Interviewer: The target is a Nudix hydrolase domain-containing protein from unclassified Candidatus Gracilibacteria: MHTKLPVAVVSIVIRNNKILLLKRKNTPWMNGYWGVPGGRLDEGESMTIGAIRELQEEVGLKINEKNINFKSIIQHKDDRGERLYFVIEVVDFLGKPINLELEKCEEIKWFALSNLPENITSQVEICLKVIQNKINYMEFGY

The starting nanobody, numbered sequentially like the target, is: QVQLVETGGGLVQPGGSLRLSCTASGFTVTFDFATWYRQAPGKQRELVAVIHKHGGRTNYTDSVRGRFTISRDNTKNMVYLQMNSLKPEDTAVYYCNVNAPESWGQGTQVTVSS

This is the structural model for those sequences.
Amino acid sequence: MHTKLPVAVVSIVIRNNKILLLKRKNTPWMNGYWGVPGGRLDEGESMTIGAIRELQEEVGLKINEKNINFKSIIQHKDDRGERLYFVIEVVDFLGKPINLELEKCEEIKWFALSNLPENITSQVEICLKVIQNKINYMEFGY
Amino acid sequence: QVQLVETGGGLVQPGGSLRLSCTASGFTVTFDFATWYRQAPGKQRELVAVIHKHGGRTNYTDSVRGRFTISRDNTKNMVYLQMNSLKPEDTAVYYCNVNAPESWGQGTQVTVSS
């Protein structure tokens, strides 16, 4: 039996040394914590296409694929199961972020990278670590 | 240049219903998503309803969920907001937007008063 696991993309959106964070709402995992845009790839989607779609759907941003900077791949195993996710960085885009997921997102806010809120998700912590330390691949929980 | 015209507002009693319409013209713009906002006197404009491009996936702010329904007609470039069980706190000027442009229409006044 060959392994099958979900593949997702998460987007670290940066402008003026600030990161865009989304406060989680009505969710069993880390409810009330600040996360980043992202989600599972649809069938037939590349990482690039999935990232563009997720950013448009969740926060209304338009990004050009040339402005997607691949940073890392994380293979993650925990009590919720196993998944593989691409970590990308986006520093150029069109539009102003808006909360298009009113039932799952309480608030969208820019935070200075030097003054992050205490209640960021463990995923945000991992993403910032791999970007800061230039870690192209990381296994967690294996 | 996208122009937005909101219509369908009016004076209604608590528990009543209204249907707002939004015409988007000047178009080369396909709707990736559409939104309704409202602004009560002295308050900030707040987002109340979203409809996404694919299949009419919708979501709503807590105060209107179950009472308001956003919909669209892609063949006419129209966006609607059906408002049922209206309450005095729904009194506001209502604005639509598409693809988050920086321009706004004049809005349409909804007044819910006994």

Designer: All structures and binding changes here are computed from modelled interfaces, not measured.

Interviewer: The first candidate is Phe33Tyr/Val50Leu/His52Arg/Arg57His. In the binder, the first three positions touch target Leu100, and Arg57 pairs with target Glu101. What happens?

Designer: The predicted effect is strongly negative. No reliable pose emerges, and no single replacement can be blamed. The starting design remains the parent.

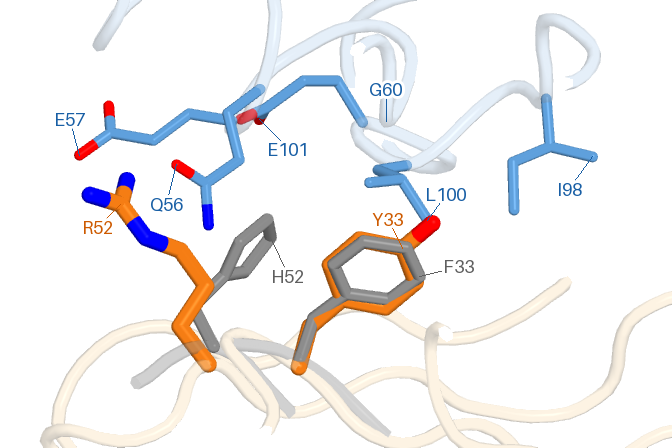
His52Arg and Phe33Tyr overlaid on the parent's pose near target Glu57 and Leu100, with old side chains gray, new ones orange and target residues blue. Here and below, any dashes link polar atoms that lie close in one sampled model; some don't hold up in repeat predictions, and the text doesn't count them.

Interviewer: What about Asp32Met/Phe33Asp/Arg57Pro/Thr58Val? Binder Asp32 rests against target Gln56, Phe33 against Gly60, Ile98 and Leu100, and Thr58 grazes Glu103.

Designer: It is heavily disfavored by the calculation, with no dependable pose. Putting a charge against hydrophobic residues may contribute.

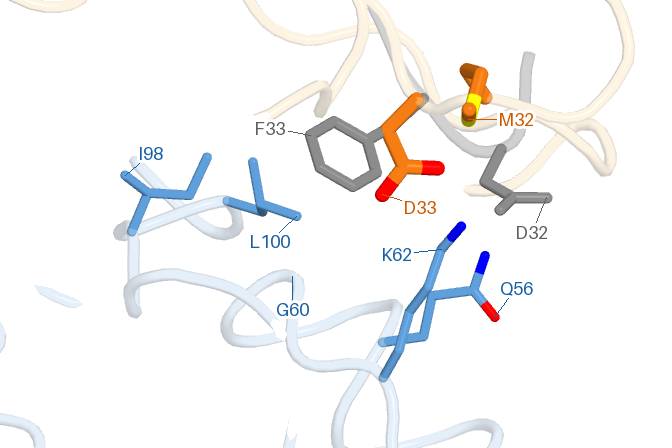
Phe33Asp and Asp32Met overlaid on the parent's pose near target Gln56, Ile98 and Leu100.

Interviewer: And Arg57Ile alone, at the salt bridge to target Glu101?

Designer: That is predicted to be very harmful. The placement becomes uncertain, perhaps because this acidic neighborhood needs a positive partner.

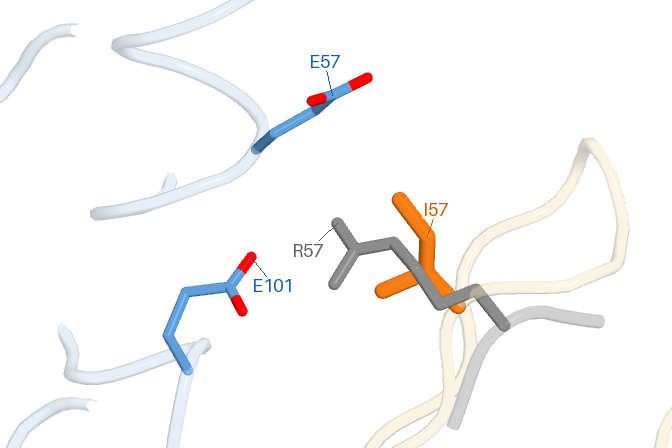
Arg57Ile overlaid on the parent's pose near target Glu57 and Glu101.

Interviewer: Next is His52Phe/His54Tyr/Gly55Lys, in CDR2. His52 touches target Glu57 and hydrogen-bonds to Leu100's backbone, His54 brushes Glu57, and Gly55 has no regular partner.

Designer: The modelled interaction gets much stronger, making this the parent. Phe52 still lies against target Glu57 and Leu100. Tyr54 leans on target Arg53 and hydrogen-bonds to Asp42, which Lys55 also pairs with. Binder Arg57 switches from Glu101 to Asp42. Engaging that aspartate plausibly helps, though the replacements share the credit.

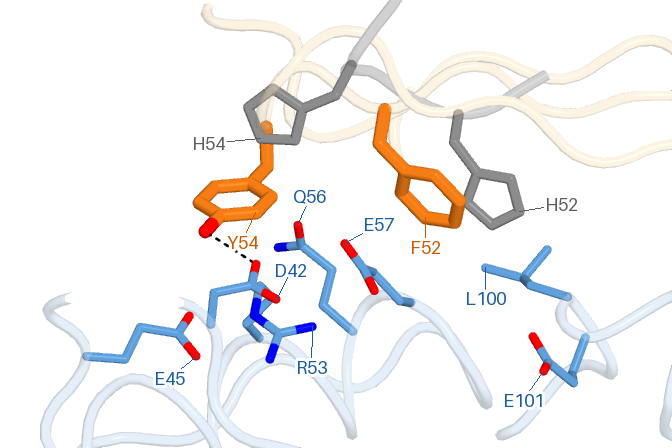
His52Phe and His54Tyr with target Asp42, Arg53, Glu57 and Leu100.

Interviewer: How does Phe33Trp fare in CDR1, against target Gly60, Ile98 and Leu100?

Designer: It is predicted to be helpful and carries forward. Trp33 keeps Gly60 and Leu100 and trades Ile98 for Gln56, so the larger ring may fit this surface better.

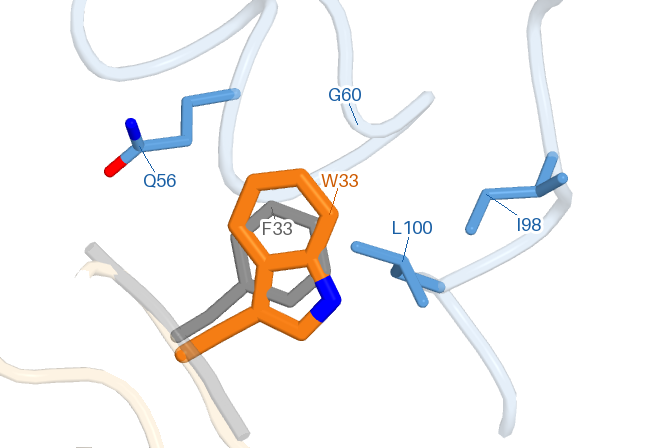
Phe33Trp with target Gln56, Gly60, Ile98 and Leu100.

Interviewer: Consider Asp32Tyr/Tyr54Met/Arg57Tyr/Asn59Glu. Asp32 skims target Gln56 and Lys62, Tyr54 bonds to Asp42, Arg57 bridges Asp42 and Glu57, and Asn59 bonds to Glu103's backbone.

Designer: The calculation strongly disfavors it and settles on no pose. Removing partners for the target's acids while adding another acid is a possible cause.

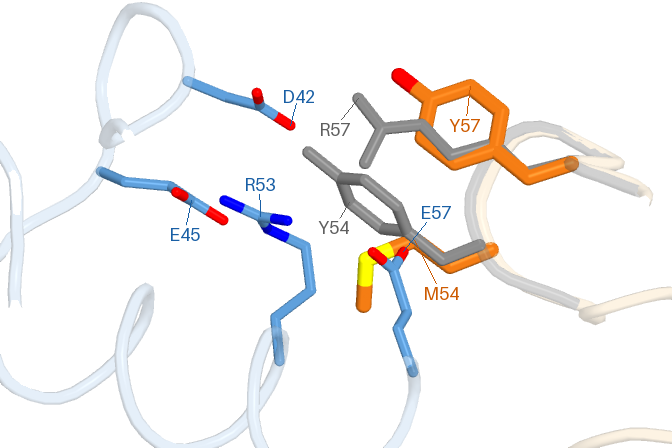
Tyr54Met and Arg57Tyr overlaid on the parent's pose near target Asp42, Arg53 and Glu57.

Interviewer: And Phe52Lys/Tyr54Asn/Lys55Val/Arg57Gly? Phe52 covers target Glu57 and Leu100, while the other three engage Asp42.

Designer: The predicted effect is severely negative, and the docking is unreliable. Losing two rings and two salt-bridging side chains probably strips away too much.

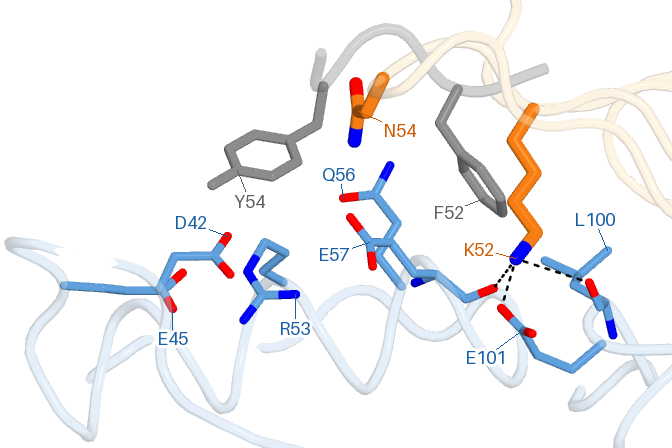
Phe52Lys and Tyr54Asn with target Asp42, Arg53, Glu57 and Leu100.

Interviewer: What does Asn99Asp do in CDR3, where the asparagine has no lasting target contact?

Designer: It is predicted to be harmless, with about the same result, so the parent stays. Asp99 forms a salt bridge with target Lys62, but the cost of shedding water may offset it.

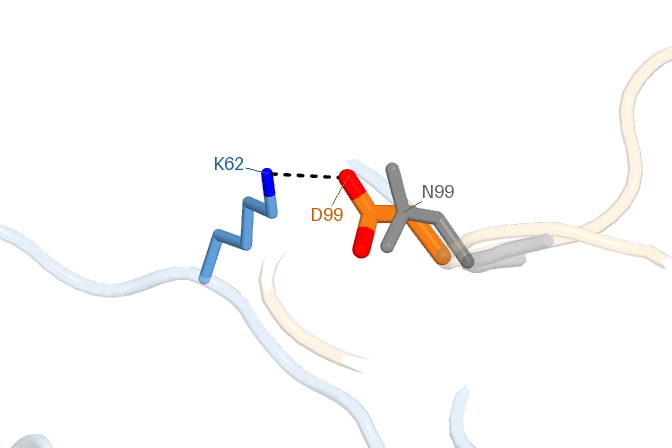
Asn99Asp with target Lys62.

Interviewer: Tyr54Phe changes the residue that bonds to target Asp42 and lies on Arg53. The outcome?

Designer: The modelled interaction gets weaker, so Tyr54 stays. The ring still meets Arg53, but the hydrogen bond disappears, suggesting that the hydroxyl matters.

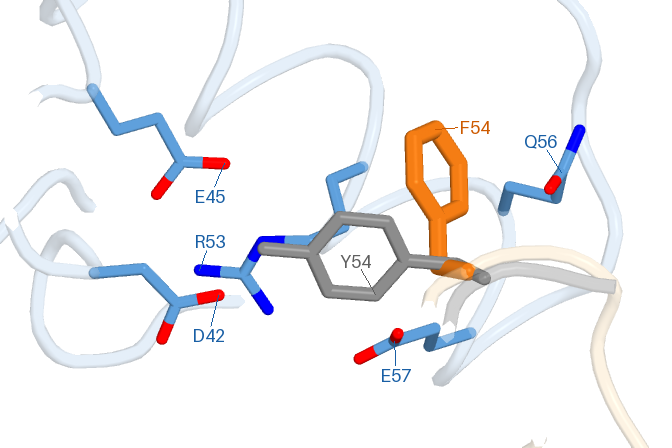
Tyr54Phe with target Asp42 and Arg53.

Interviewer: What about the reverse, Phe52Tyr, against target Glu57 and Leu100?

Designer: It is predicted to be very harmful, leaving no trustworthy pose. The site may have little room for an added hydroxyl.

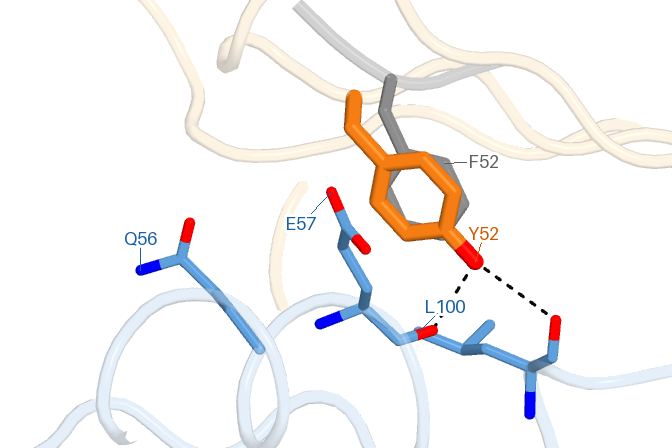
Phe52Tyr with target Gln56, Glu57 and Leu100.

Interviewer: Now Ala34Gly/Arg57Lys/Asn99Asp/Ala100Gln. Only Arg57 has steady contacts, bridging target Asp42 and Glu57 while sitting near the positive Arg53.

Designer: This is favored by the calculation and becomes the parent. Lys57 bridges target Glu57 and Glu101, without the close approach to Arg53. Binder Gln100 hydrogen-bonds to the backbones of target Gly60 and Lys96, Asp99 pairs with Lys62, and Gly34 makes no stable contact. Asp99 alone was neutral, so the gain probably needs one or more of the others.

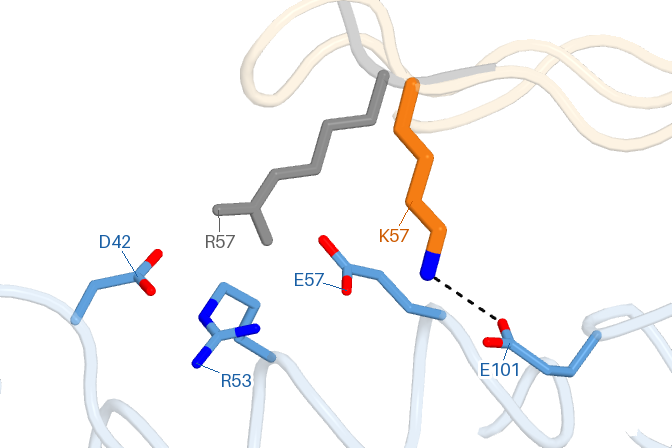
Arg57Lys with target Asp42, Arg53, Glu57 and Glu101.

Interviewer: Val29Gly alters a CDR1 residue with no consistent target contact. Does it matter?

Designer: The predicted effect is positive, and it joins the parent. Gly29 has no partner either. Target Gln56 gains contact with binder Phe52 and loses a hydrogen bond to Asp32. The contacts don't clearly explain the gain, though the loop may settle differently.

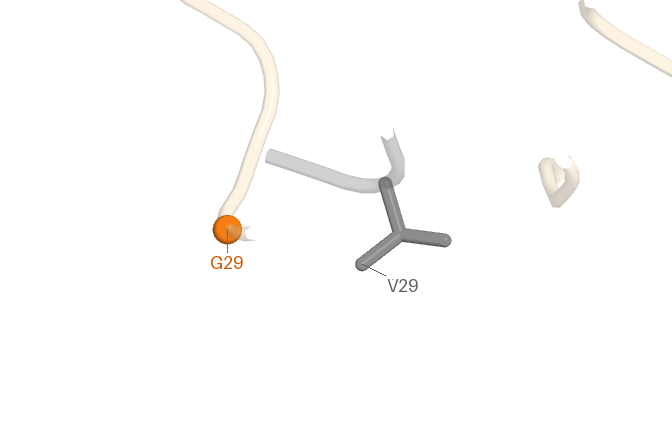
Val29Gly, with the old binder overlaid on the new pose and no target residue near enough to draw.

Interviewer: And Val50Leu, where the valine touches target Leu100?

Designer: The modelled interaction gets much weaker. Leu50 reaches both target Leu100 and Leu102, but binder Leu47 loses Leu100 and Phe52 loses Gln56. The extra bulk seems to disturb its neighbors, so Val50 stays.

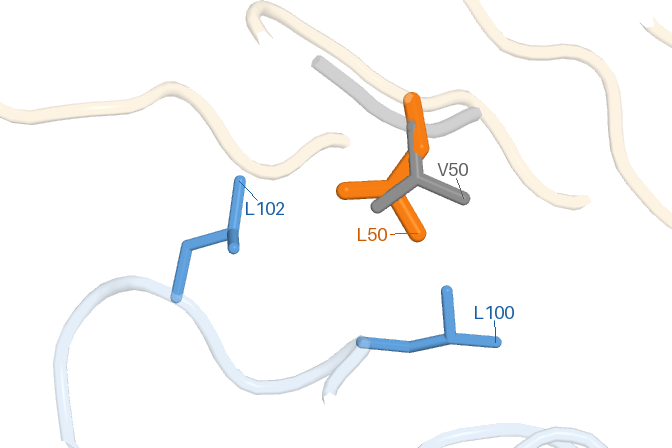
Val50Leu with target Leu100 and Leu102.

Interviewer: Take Asp32Tyr/Trp33Ile/Tyr54Arg/Asn59Tyr. Asp32 pairs with target Lys62, Trp33 spans Gln56, Gly60, Lys62 and Leu100, Tyr54 bonds to Asp42, and Asn59 to Leu100's backbone.

Designer: It is strongly disfavored by the calculation, with no credible pose. Several anchors change together, so the cause can't be singled out.

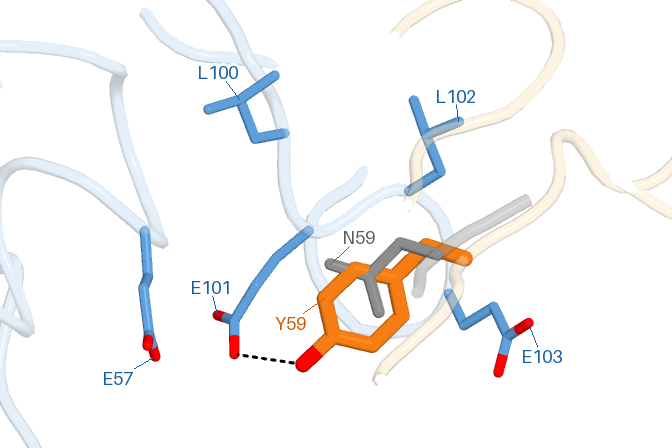
Asn59Tyr with target Leu100, Glu101, Leu102 and Glu103.

Interviewer: How about Thr30Ile/Tyr54Arg/Lys55Arg/Pro101Ala? Thr30 has no regular partner, Tyr54 and Lys55 hold target Asp42, and Pro101 touches target Ile98.

Designer: That is predicted to be harmful, and the parent stands. Arg54 bridges target Asp42 and Glu45 but lies against the like-charged Arg53. Arg55 only grazes Asp42, and neither Ile30 nor Ala101 holds a contact. Repulsion and lost contacts may outweigh the new bridges.

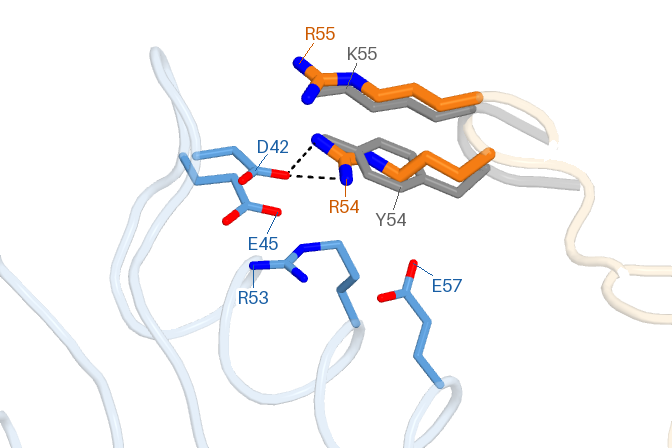
Tyr54Arg and Lys55Arg with target Asp42, Glu45 and Arg53.

Interviewer: What does Phe52Tyr do in this parent, where the ring touches target Gln56, Glu57 and Leu100?

Designer: The predicted effect is again strongly negative. Tyr52 hydrogen-bonds to target Glu57's backbone, but binder Lys57 loses Glu101 and Pro101 loses Ile98. Accommodating the hydroxyl apparently shifts the interface.

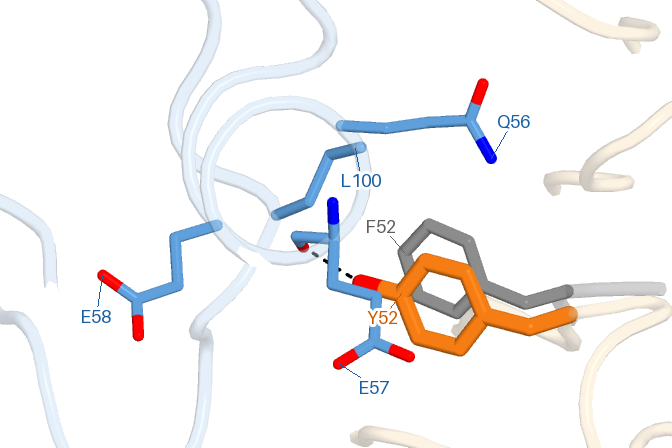
Phe52Tyr with target Gln56, Glu57 and Leu100.

Interviewer: And Val50Glu, at the contact with target Leu100?

Designer: It is predicted to be very harmful, and no convincing pose remains. A longer, charged side chain probably suits this hydrophobic spot poorly.

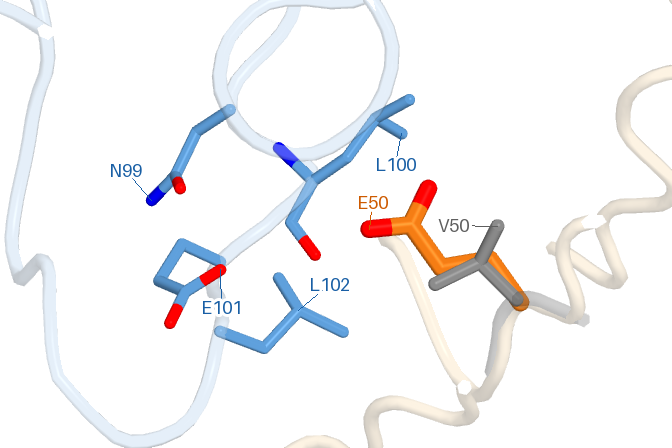
Val50Glu overlaid on the parent's pose near target Leu100, Glu101 and Leu102.

Interviewer: Which design comes out best overall?

Designer: The parent carrying Val29Gly/Phe33Trp/Ala34Gly/His52Phe/His54Tyr/Gly55Lys/Arg57Lys/Asn99Asp/Ala100Gln. Its modelled interaction is much stronger than the starting design's, and its interface is confidently predicted.

Its sequence is: QVQLVETGGGLVQPGGSLRLSCTASGFTGTFDWGTWYRQAPGKQRELVAVIFKYKGKTNYTDSVRGRFTISRDNTKNMVYLQMNSLKPEDTAVYYCNVDQPESWGQGTQVTVSS

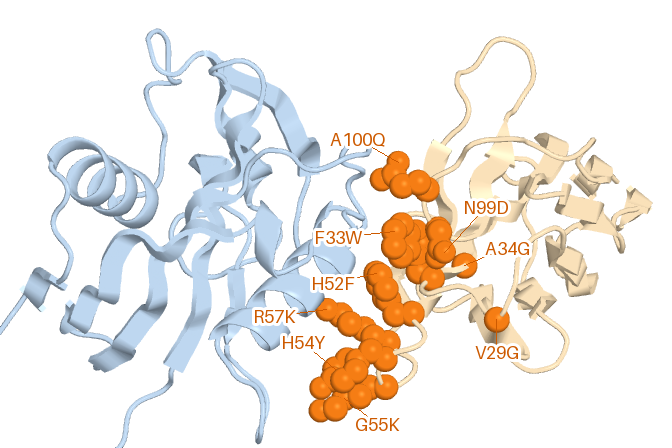
The final complex, with the target pale blue, the binder pale orange and side chains that differ from the start as orange spheres.

Interviewer: So what does this target want from a binder?

Designer: The predictions favor a closely fitted hydrophobic group around target Leu100: binder Trp33, Leu47, Val50 and Phe52. For the target's acids, they favor a hydrogen-bonding ring at binder position 54 and a lysine at 55 facing Asp42, plus a positive side chain at 57 facing Glu57 and Glu101.

Around these, binder Asn59 and Gln100 bond to the target's backbone, Asp32 and Asp99 pair with its Lys62, and framework Asp62 and Arg65 pair with its Lys25 and Glu103, though none is shown to help alone. Glycine is favored at binder position 29, away from the target.

The calculation argues against extra bulk or an acid at binder position 50, a hydroxyl on the ring at 52, and removing either the hydroxyl at 54 or the charge at 57. An added contact is no guarantee of a predicted gain, especially when neighboring contacts are lost.